# Editing a minibinder against a Haladaptatus SprT-like protein

The starting design is a 93-residue minibinder that lays a strand and an acidic helix against its target, an SprT-like domain-containing protein from Haladaptatus.

Target sequence: MEPTTRDELLDAAASYAETVPIEVDLSAVDWECSERATRRAGACIYHRGTDLVTIRLTWDAYRAFGWEEFTGTIRHELVHAWEFQRYGESGHGSRFAEKARKLDAPRHCRSFADARLRLVCSSCDWEARRYRASEAVKRPARRRCGACGSRYRVEHGESGRRWRTHAGYLVARRRLGSEW

Starting design: RRRRRRWRGPPLFYLREDGDDSPHLVVVYDPGPPTEEDIEEVRRQYERIRRILEERRRRARRRGQDTDELEDDLEFLEEIYEEFMEEVEEAQQ

Structure prediction before any mutation:
């Protein structure tokens, strides 16, 4: 049963964390829901005096991603908790990356803000939202629609600019500048 | 409506460099309660880190680089700072 309230989300996350194969003392983890975050899906904060770790989860990110994808955020924050508990510090360096890979956790949490980029299939009604200039955005000609395998275009939502190739991406990026 | 919470001390803001990755914001709390000196130090750290992140954002924009991580860090910095200052105000009321 998927969470339908903020309290249910925190309970589900705590229960889910018990199943993740990572050496985190979960009795020292405090789960909170963030109401202020508009971009971050989660955060991990260390409390030196008590060695507690707070994991904040963003309700709107859960709503936007759904439970299956949001578990990646939970795994990401657990890697931070592991680093804080073991080393007293955490970052996104090679130590983080190696542990995240073993847990199939994203190395960088995706922003859940209104996606400014869309991938739009030329043949079917498949669309995908993108928040960053990933390879799928930069080099669409090297990729295919996830549903039907046809070509797709990228659209920049606010400007309406579109491209299908890397050269097109570079033109769009240059033309948009600070409006990207 | 006040939620029961452990008293948190002042936040520490710093930028961590991880090899070839761009520095990013780390937030850690010291034990509380904060002193007047702690509160002033938090204000100084907040302003310094904010200016550094804003300058990096301006530079990234001029270079056409992705600013998502910088925007995330700026939001996080503001969130923690505002929360801390609200707690300070409540404790002094």
């Amino acid at each position: 049963m998927e969470p339908t309230t903020r309290d249910e989300l925190l309970d589900a996350a705590a229960s889910y964390a018990e199943t993740v194969p990572i050496e985190v003392d979960l009795s020292a983890v405090d789960w909170e829901c963030s109401e202020r975050a508009t971009r971050r899906a989660g955060a991990c904060i260390y409390h030196r005096g008590t060695d507690l770790v707070t994991i904040r989860l963003t309700w709107d990110a859960y709503r936007a991603f759904g439970w299956e994808e949001f578990t990646g955020t939970i795994r990401h924050e657990l890697v931070h908790a592991w680093e804080f508990q073991r080393y007293g510090e955490s970052g996104h360096g090679s130590r983080f990356a190696e542990k995240a890979r073993k847990l199939d956790a994203p190395r960088h949490c995706r922003s859940f803000a209104d996606a400014r980029l869309r991938l739009v299939c030329s043949s079917c009604d498949w669309e995908a939202r993108r928040y960053r200039a990933s390879e799928a955005v930069k080099r669409p000609a090297r990729r295919r629609c996830g549903a039907c395998g046809s070509r797709y275009r990228v659209e920049h939502g606010e400007s309406g600019r579109r491209w299908r190739t890397h050269a097109g991406y570079l033109v769009a990026r240059r033309r948009l500048g600070s409006e990207w | 409506r006040r939620r029961r919470r452990r008293w948190r001390g002042p936040p520490l803001f710093y930028l961590r460099e991880d090899g070839d990755d761009s520095p990013h914001l780390v937030v850690v709390y010291d034990p509380g309660p904060p002193t007047e000196e702690d509160i002033e130090e938090v204000r100084r750290q907040y302003e310094r880190i904010r200016r550094i992140l804003e300058e990096r954002r301006r530079r990234a924009r001029r270079r056409g680089q992705d600013t998502d991580e910088l925007e995330d860090d700026l939001e996080f910095l503001e969130e923690i700072y505002e929360e801390f200052m609200e707690e300070v105000e409540e404790a002094q009321q």

All structures and binding effects here are computed, not measured.

The binder's second strand pairs with the target through backbone hydrogen bonds from Y29 to target Y46 and R48. Its second helix rests F76 against target R40, A43 and I45, amid salt bridges to target R36, R39, R40 and R56. To one side, binder R16, D18 and H24 meet the target loop spanning E89 to G93.

Each step edits the incumbent, the best design so far, and its edits carry forward only if predicted binding improves. Residues belong to the binder unless marked as the target's.

## The loop contacts and the acidic helix

With R16S+E83N, the complex is predicted to be far more loosely bound. R16, on the first strand, forms a salt bridge with target E89, and E83, on the second helix, forms one with target R56. Shorter, neutral side chains cannot supply these charge pairs, a plausible reason why the variant cannot be placed reliably.

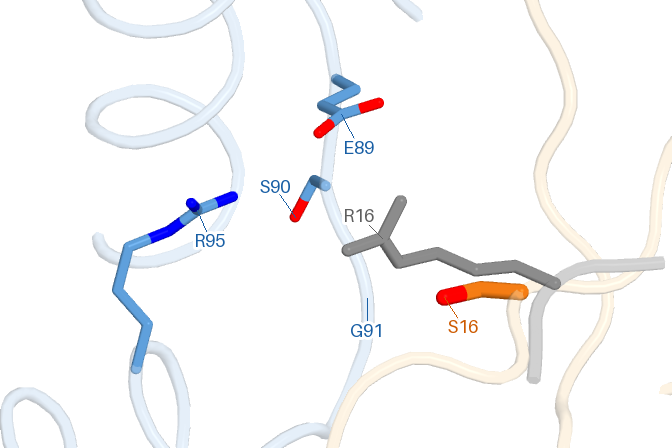
R16S near target E89, S90 and R95, with the old side chain gray, the new one orange and target residues blue. Here and below, any dashes link polar atoms that lie close in one sampled model; some don't hold up in repeat predictions, and the text doesn't count them.

Computed binding strength for the L12F+F76H variant is far lower than for the incumbent, and no dependable binding arrangement emerges. L12, on the first strand, only grazes target R48, whereas F76 covers target A43 and I45. Polar histidine probably suits that nonpolar patch poorly, though L12F may contribute.

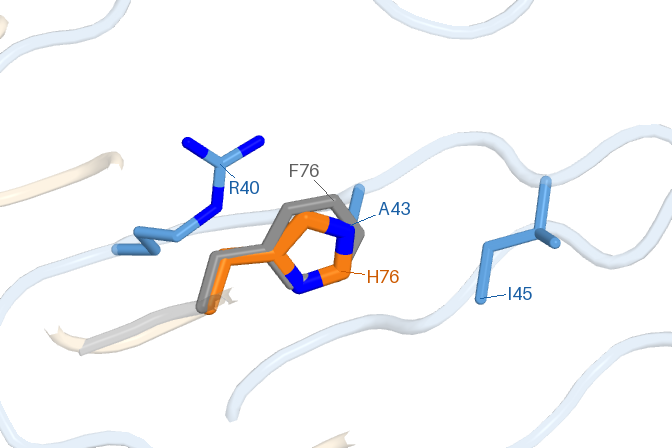
F76H, overlaid on the incumbent's pose, with target R40, A43 and I45.

In the presence of R16H+D18I, modelled binding appears diminished. H16 loses the salt bridge to target E89. In the adjoining loop, I18 still touches target G93, but its hydrocarbon side chain cannot reproduce aspartate's hydrogen bond to the backbone of target H92. Either polar loss could matter.

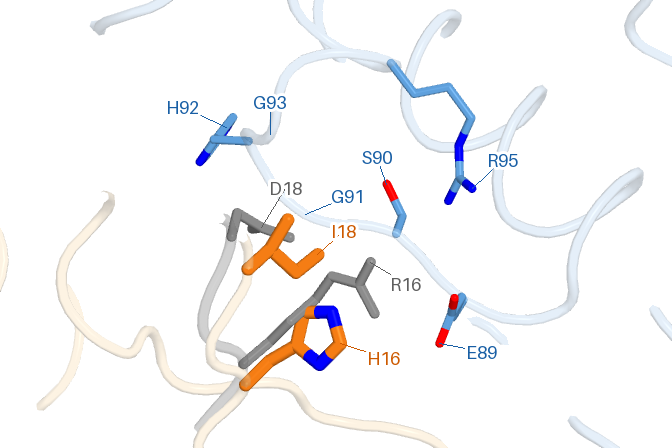
R16H+D18I beside target E89 to G93 and R95.

Next comes D68M+D72E, which leaves predicted binding essentially unaffected. Both helix positions give up salt bridges to target R39. M68 instead leans on target H108, and E72 stays against target R40. New contacts, including a salt bridge from E69 to target R107, may compensate.

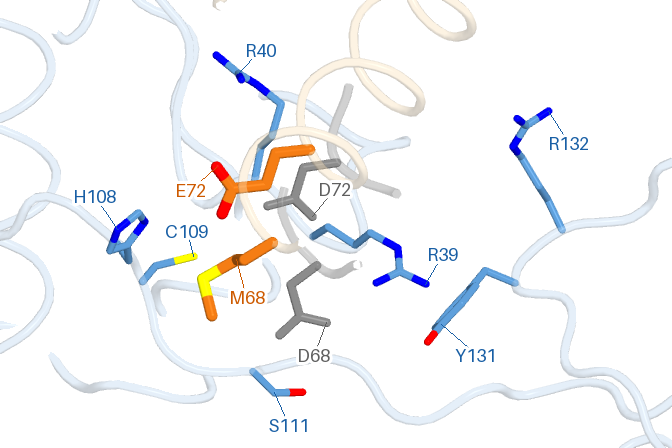
D68M+D72E with target R39, R40 and H108.

With E75P+E86D, the modelled complex seems more loosely bound. D86 retains the salt bridge to target R36, but P75 loses glutamate's hydrogen bonds to the backbone of target T38, R39 and R40, and the binder moves. Proline lacks a carboxylate and tends to disrupt helices, making it the likelier cause.

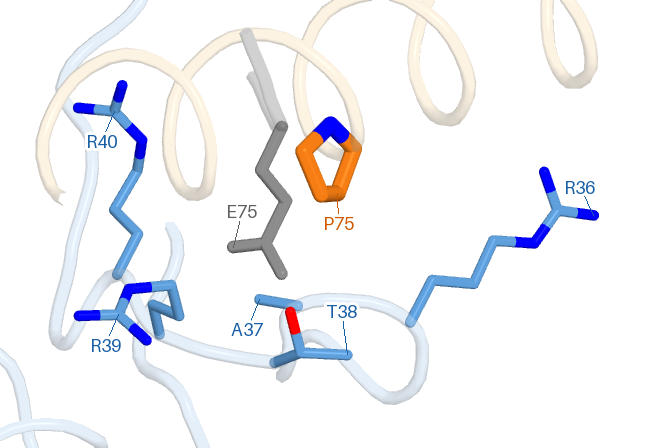
E75P beside target R36 to R40.

Predicted binding strength for P31A+F76E falls far below the incumbent's, and the binder's placement becomes uncertain. P31, on the second strand, has no lasting target contact to lose here. Glutamate at 76 might seem a partner for target R40, but it is probably a poor cover for target A43 and I45.

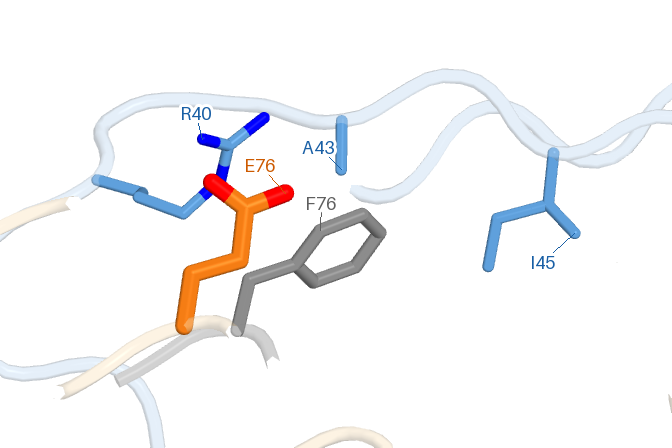
F76E, overlaid on the incumbent's pose, with target R40, A43 and I45.

## The paired strand

In the presence of W7N+V28I, predicted binding is enhanced, and this variant becomes the incumbent. Loop position 7 engages the target neither before nor after. I28 keeps valine's contacts with target Y46 and R48 and also reaches target F84, as V26 now does. The extra carbon plausibly extends a hydrophobic cluster, although W7N may play a part.

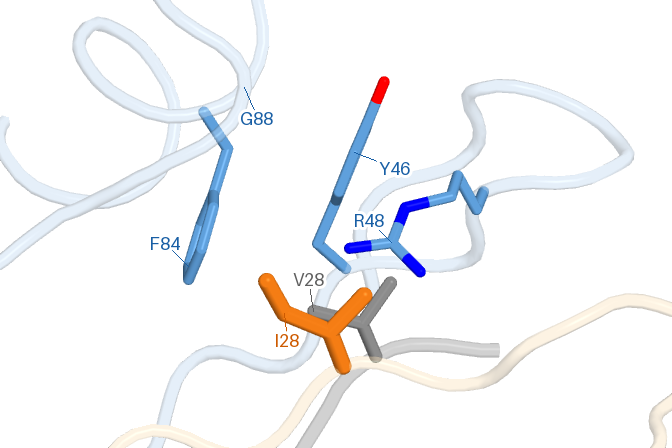
V28I with target Y46, R48 and F84.

The next step, V27L+Y29H, greatly diminishes computed binding. H29 preserves the backbone pairing but loses tyrosine's contact with target I45, which L27 now meets more fully. The binder repositions, and I28 parts from target F84. Backbone pairing alone seems insufficient without well-fitted side chains.

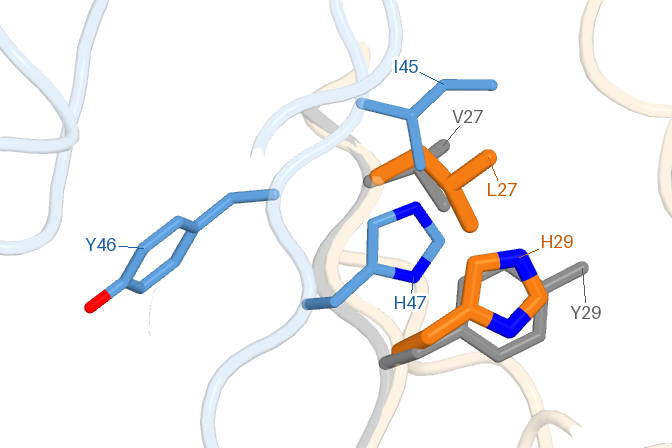
V27L+Y29H along target I45, Y46 and H47.

## The rim and the second helix

With R61Y+E86S, the complex is predicted to be about as tightly bound. In the incumbent, R61 on the first helix hydrogen-bonds to the backbone of target S178. Tyrosine bonds to target G177 instead and lies against target R173. S86 drops the salt bridge to target R36, suggesting that this bridge is dispensable or its loss is offset.

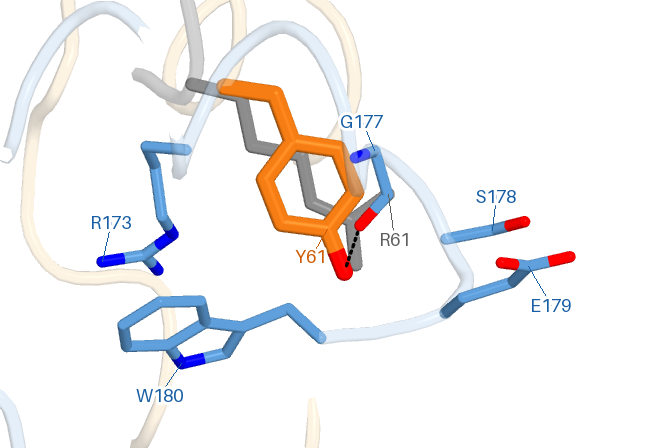
R61Y near target R173, G177 and S178.

Modelled binding strength for P31S+D68M is lower than for the incumbent. By now D68 pairs with target R39, R116 and R132, whereas methionine merely brushes target R39. S31 loosens proline's contact with target G49, and the binder settles differently. D68M was tolerated earlier alongside D72E, so its partner edit or its changed surroundings may make the difference.

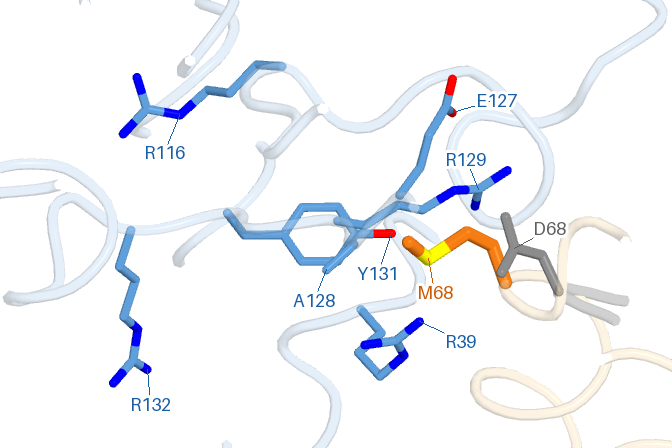
D68M with target R39, R116 and R132.

In the presence of G64D+E71Y, computed binding appears largely unaffected. Loop residue D64 adds salt bridges to target K138 and R173 and a hydrogen bond to target Y169, where glycine made little contact. Y71 rests against target R39, as glutamate did. The contacts do not explain why no gain follows.

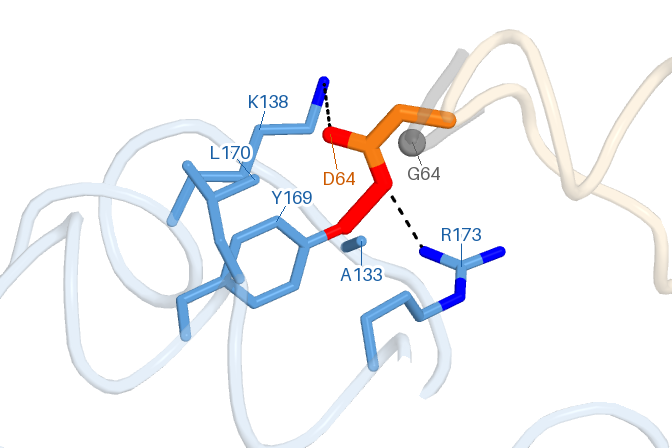
G64D with target K138, Y169 and R173.

Next is R1V+E83P, which diminishes predicted binding. At the binder's N-terminus, valine loses a salt bridge to target D11 and a hydrogen bond to target L10. P83 loses the bridge to target R56 and may distort the helix, which would fit the displaced binder and the broken links from E79 to target S34 and from E86 to target R36.

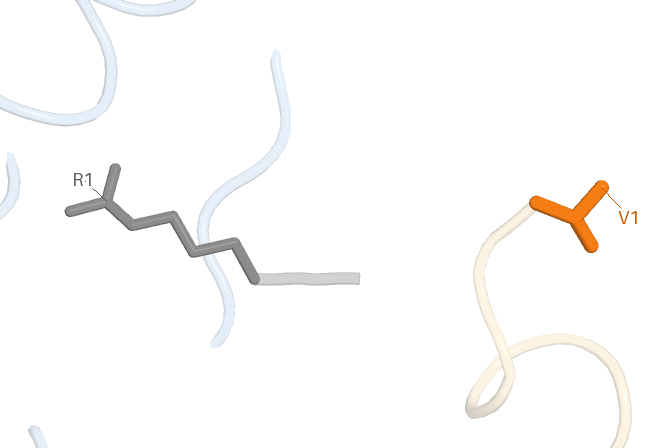
R1V, with the old binder overlaid on the new pose and no target residue near enough to draw.

With D72Q+E75D, the modelled complex seems more tightly bound, and both edits join the incumbent. Q72 exchanges salt bridges to target R39 and R132 for a hydrogen bond to the backbone of target C109. The shorter D75 lets go of target R40, keeps its hydrogen bonds to target T38 and R39, and pairs with target R132. Together they may fit this arginine-rich surface more closely, but neither can be credited alone.

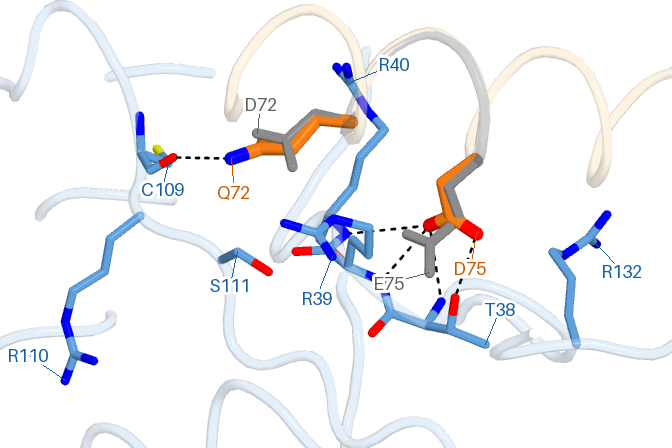
D72Q+E75D with target T38, R39, C109 and R132, the old binder overlaid on the new pose.

## The aromatic contacts and their charged surroundings

Computed binding strength for Y29K+E41D is lower than for the incumbent. Position 41, on the first helix, stays out of the interface. K29 keeps the backbone pairing and touches target I45 and H47, but brings a positive charge near target R56. Repulsion may contribute, as may the lost contacts of I28 with target F84 and Y14 with target R48.

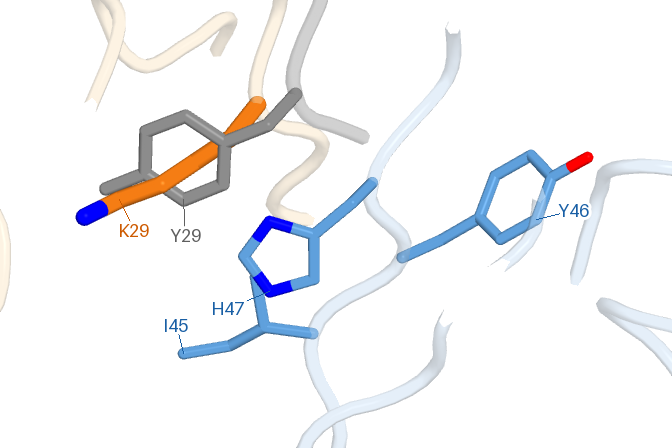
Y29K beside target I45, Y46 and H47.

In the presence of S22R+F76W, predicted binding is greatly diminished. Loop position 22 makes no persistent contact in either form. W76 leaves target A43 and I45 and only skims target R40, while the binder reorients and D18 loses its bond to target H92. Tryptophan may be too bulky for the space phenylalanine fills.

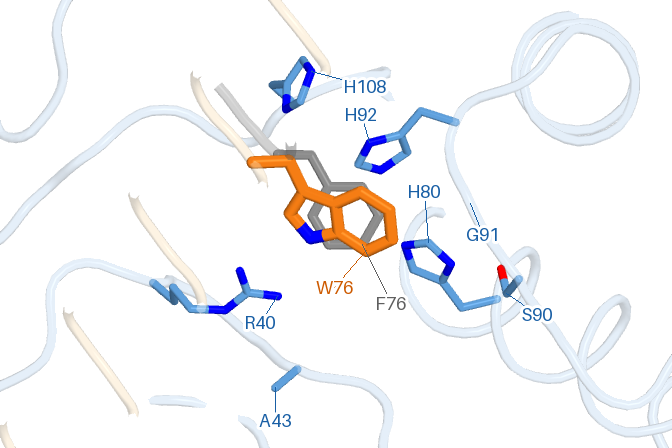
F76W with target R40, A43, H80 and H92.

The next step, D18A+E83H, sharply reduces modelled binding. Alanine cannot make aspartate's hydrogen bond to the backbone of target H92, and histidine gives up the salt bridge to target R56. The binder slips to another position, perhaps because two separate polar anchors go at once.

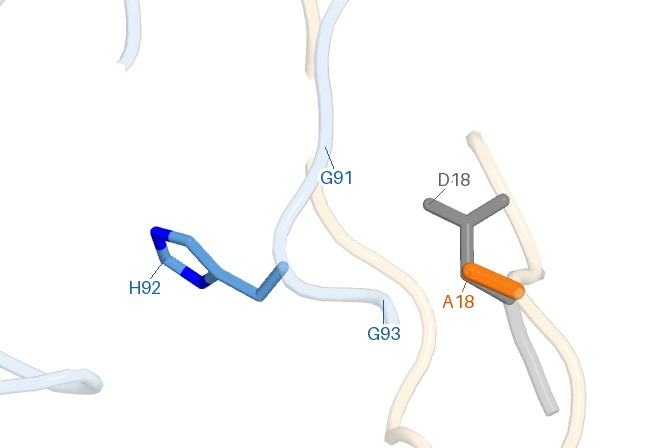
D18A beside target G91, H92 and G93.

With R50K+E82D, the complex is expected to be about as tightly bound. Position 50, on the first helix, does not engage the target. D82 loses the incumbent's salt bridge to target R132, while Q72 gains contact with target S111. The lost bridge may matter little because D75 pairs with the same arginine.

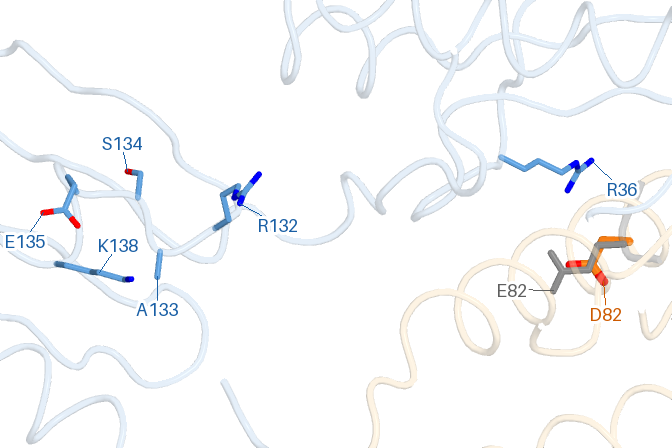
E82D with target R36 and R132.

Predicted binding strength for R8W+D21Y is far lower than for the incumbent, and the variant has no trustworthy placement. Both positions lie in loops. Tyrosine cannot keep the salt bridge from D21 to target R107, and tryptophan replaces a positive charge near target R56 with a bulky ring. These contacts alone hardly account for so large a drop.

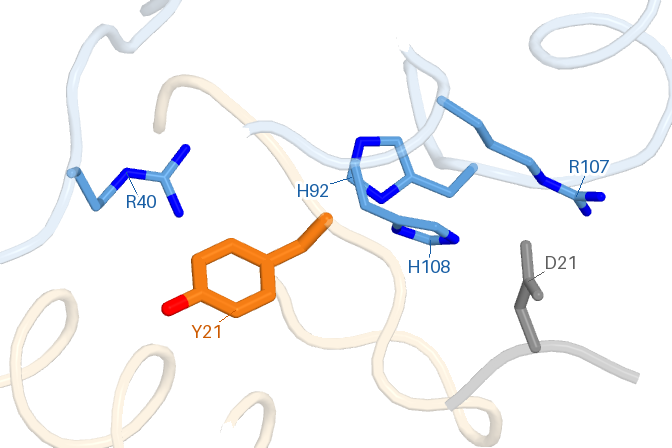
D21Y, overlaid on the incumbent's pose, with target H92, R107 and H108.

## The whole interface

The best design carries W7N+V28I+D72Q+E75D. Its interface is modelled with confidence, and its predicted binding is far better than the starting design's.

Final sequence: RRRRRRNRGPPLFYLREDGDDSPHLVVIYDPGPPTEEDIEEVRRQYERIRRILEERRRRARRRGQDTDELEQDLDFLEEIYEEFMEEVEEAQQ

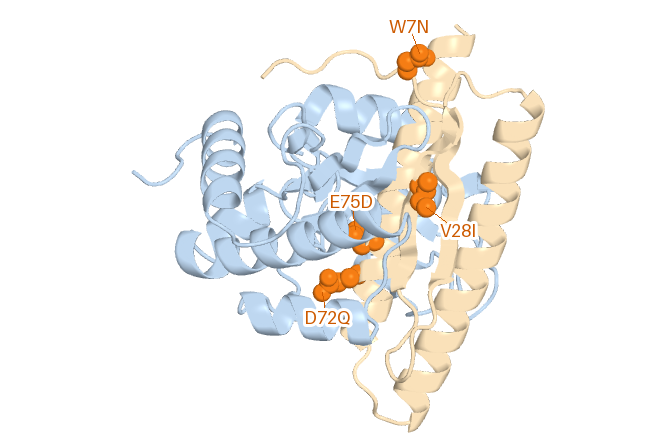
The final complex, with the target pale blue, the binder pale orange and side chains that differ from the start as orange spheres.

Because the edits come in pairs, preferences at single positions remain inferences. The predictions favor a strand paired with target Y46 and R48, with isoleucine at 28 reaching target F84 and tyrosine at 29 covering target I45 and H47. They also favor phenylalanine at 76 over target A43 and I45, as variants with histidine, glutamate or tryptophan there all fare far worse.

Around this core, they favor well-placed polar groups: aspartate at 18 for the backbone of target H92, glutamate at 83 for target R56, and glutamine at 72 with aspartate at 75 for the backbone of target C109, T38 and R39. The charges of R16, D21 and D68 seem worth keeping, while positions 61, 64, 71, 82 and 86 appear more forgiving.

The predictions argue against proline in the binding helix, histidine or lysine at 29, and nonpolar residues at 18. Extra salt bridges at the rim do not necessarily improve computed binding, so the fit of the core and its polar anchors comes first.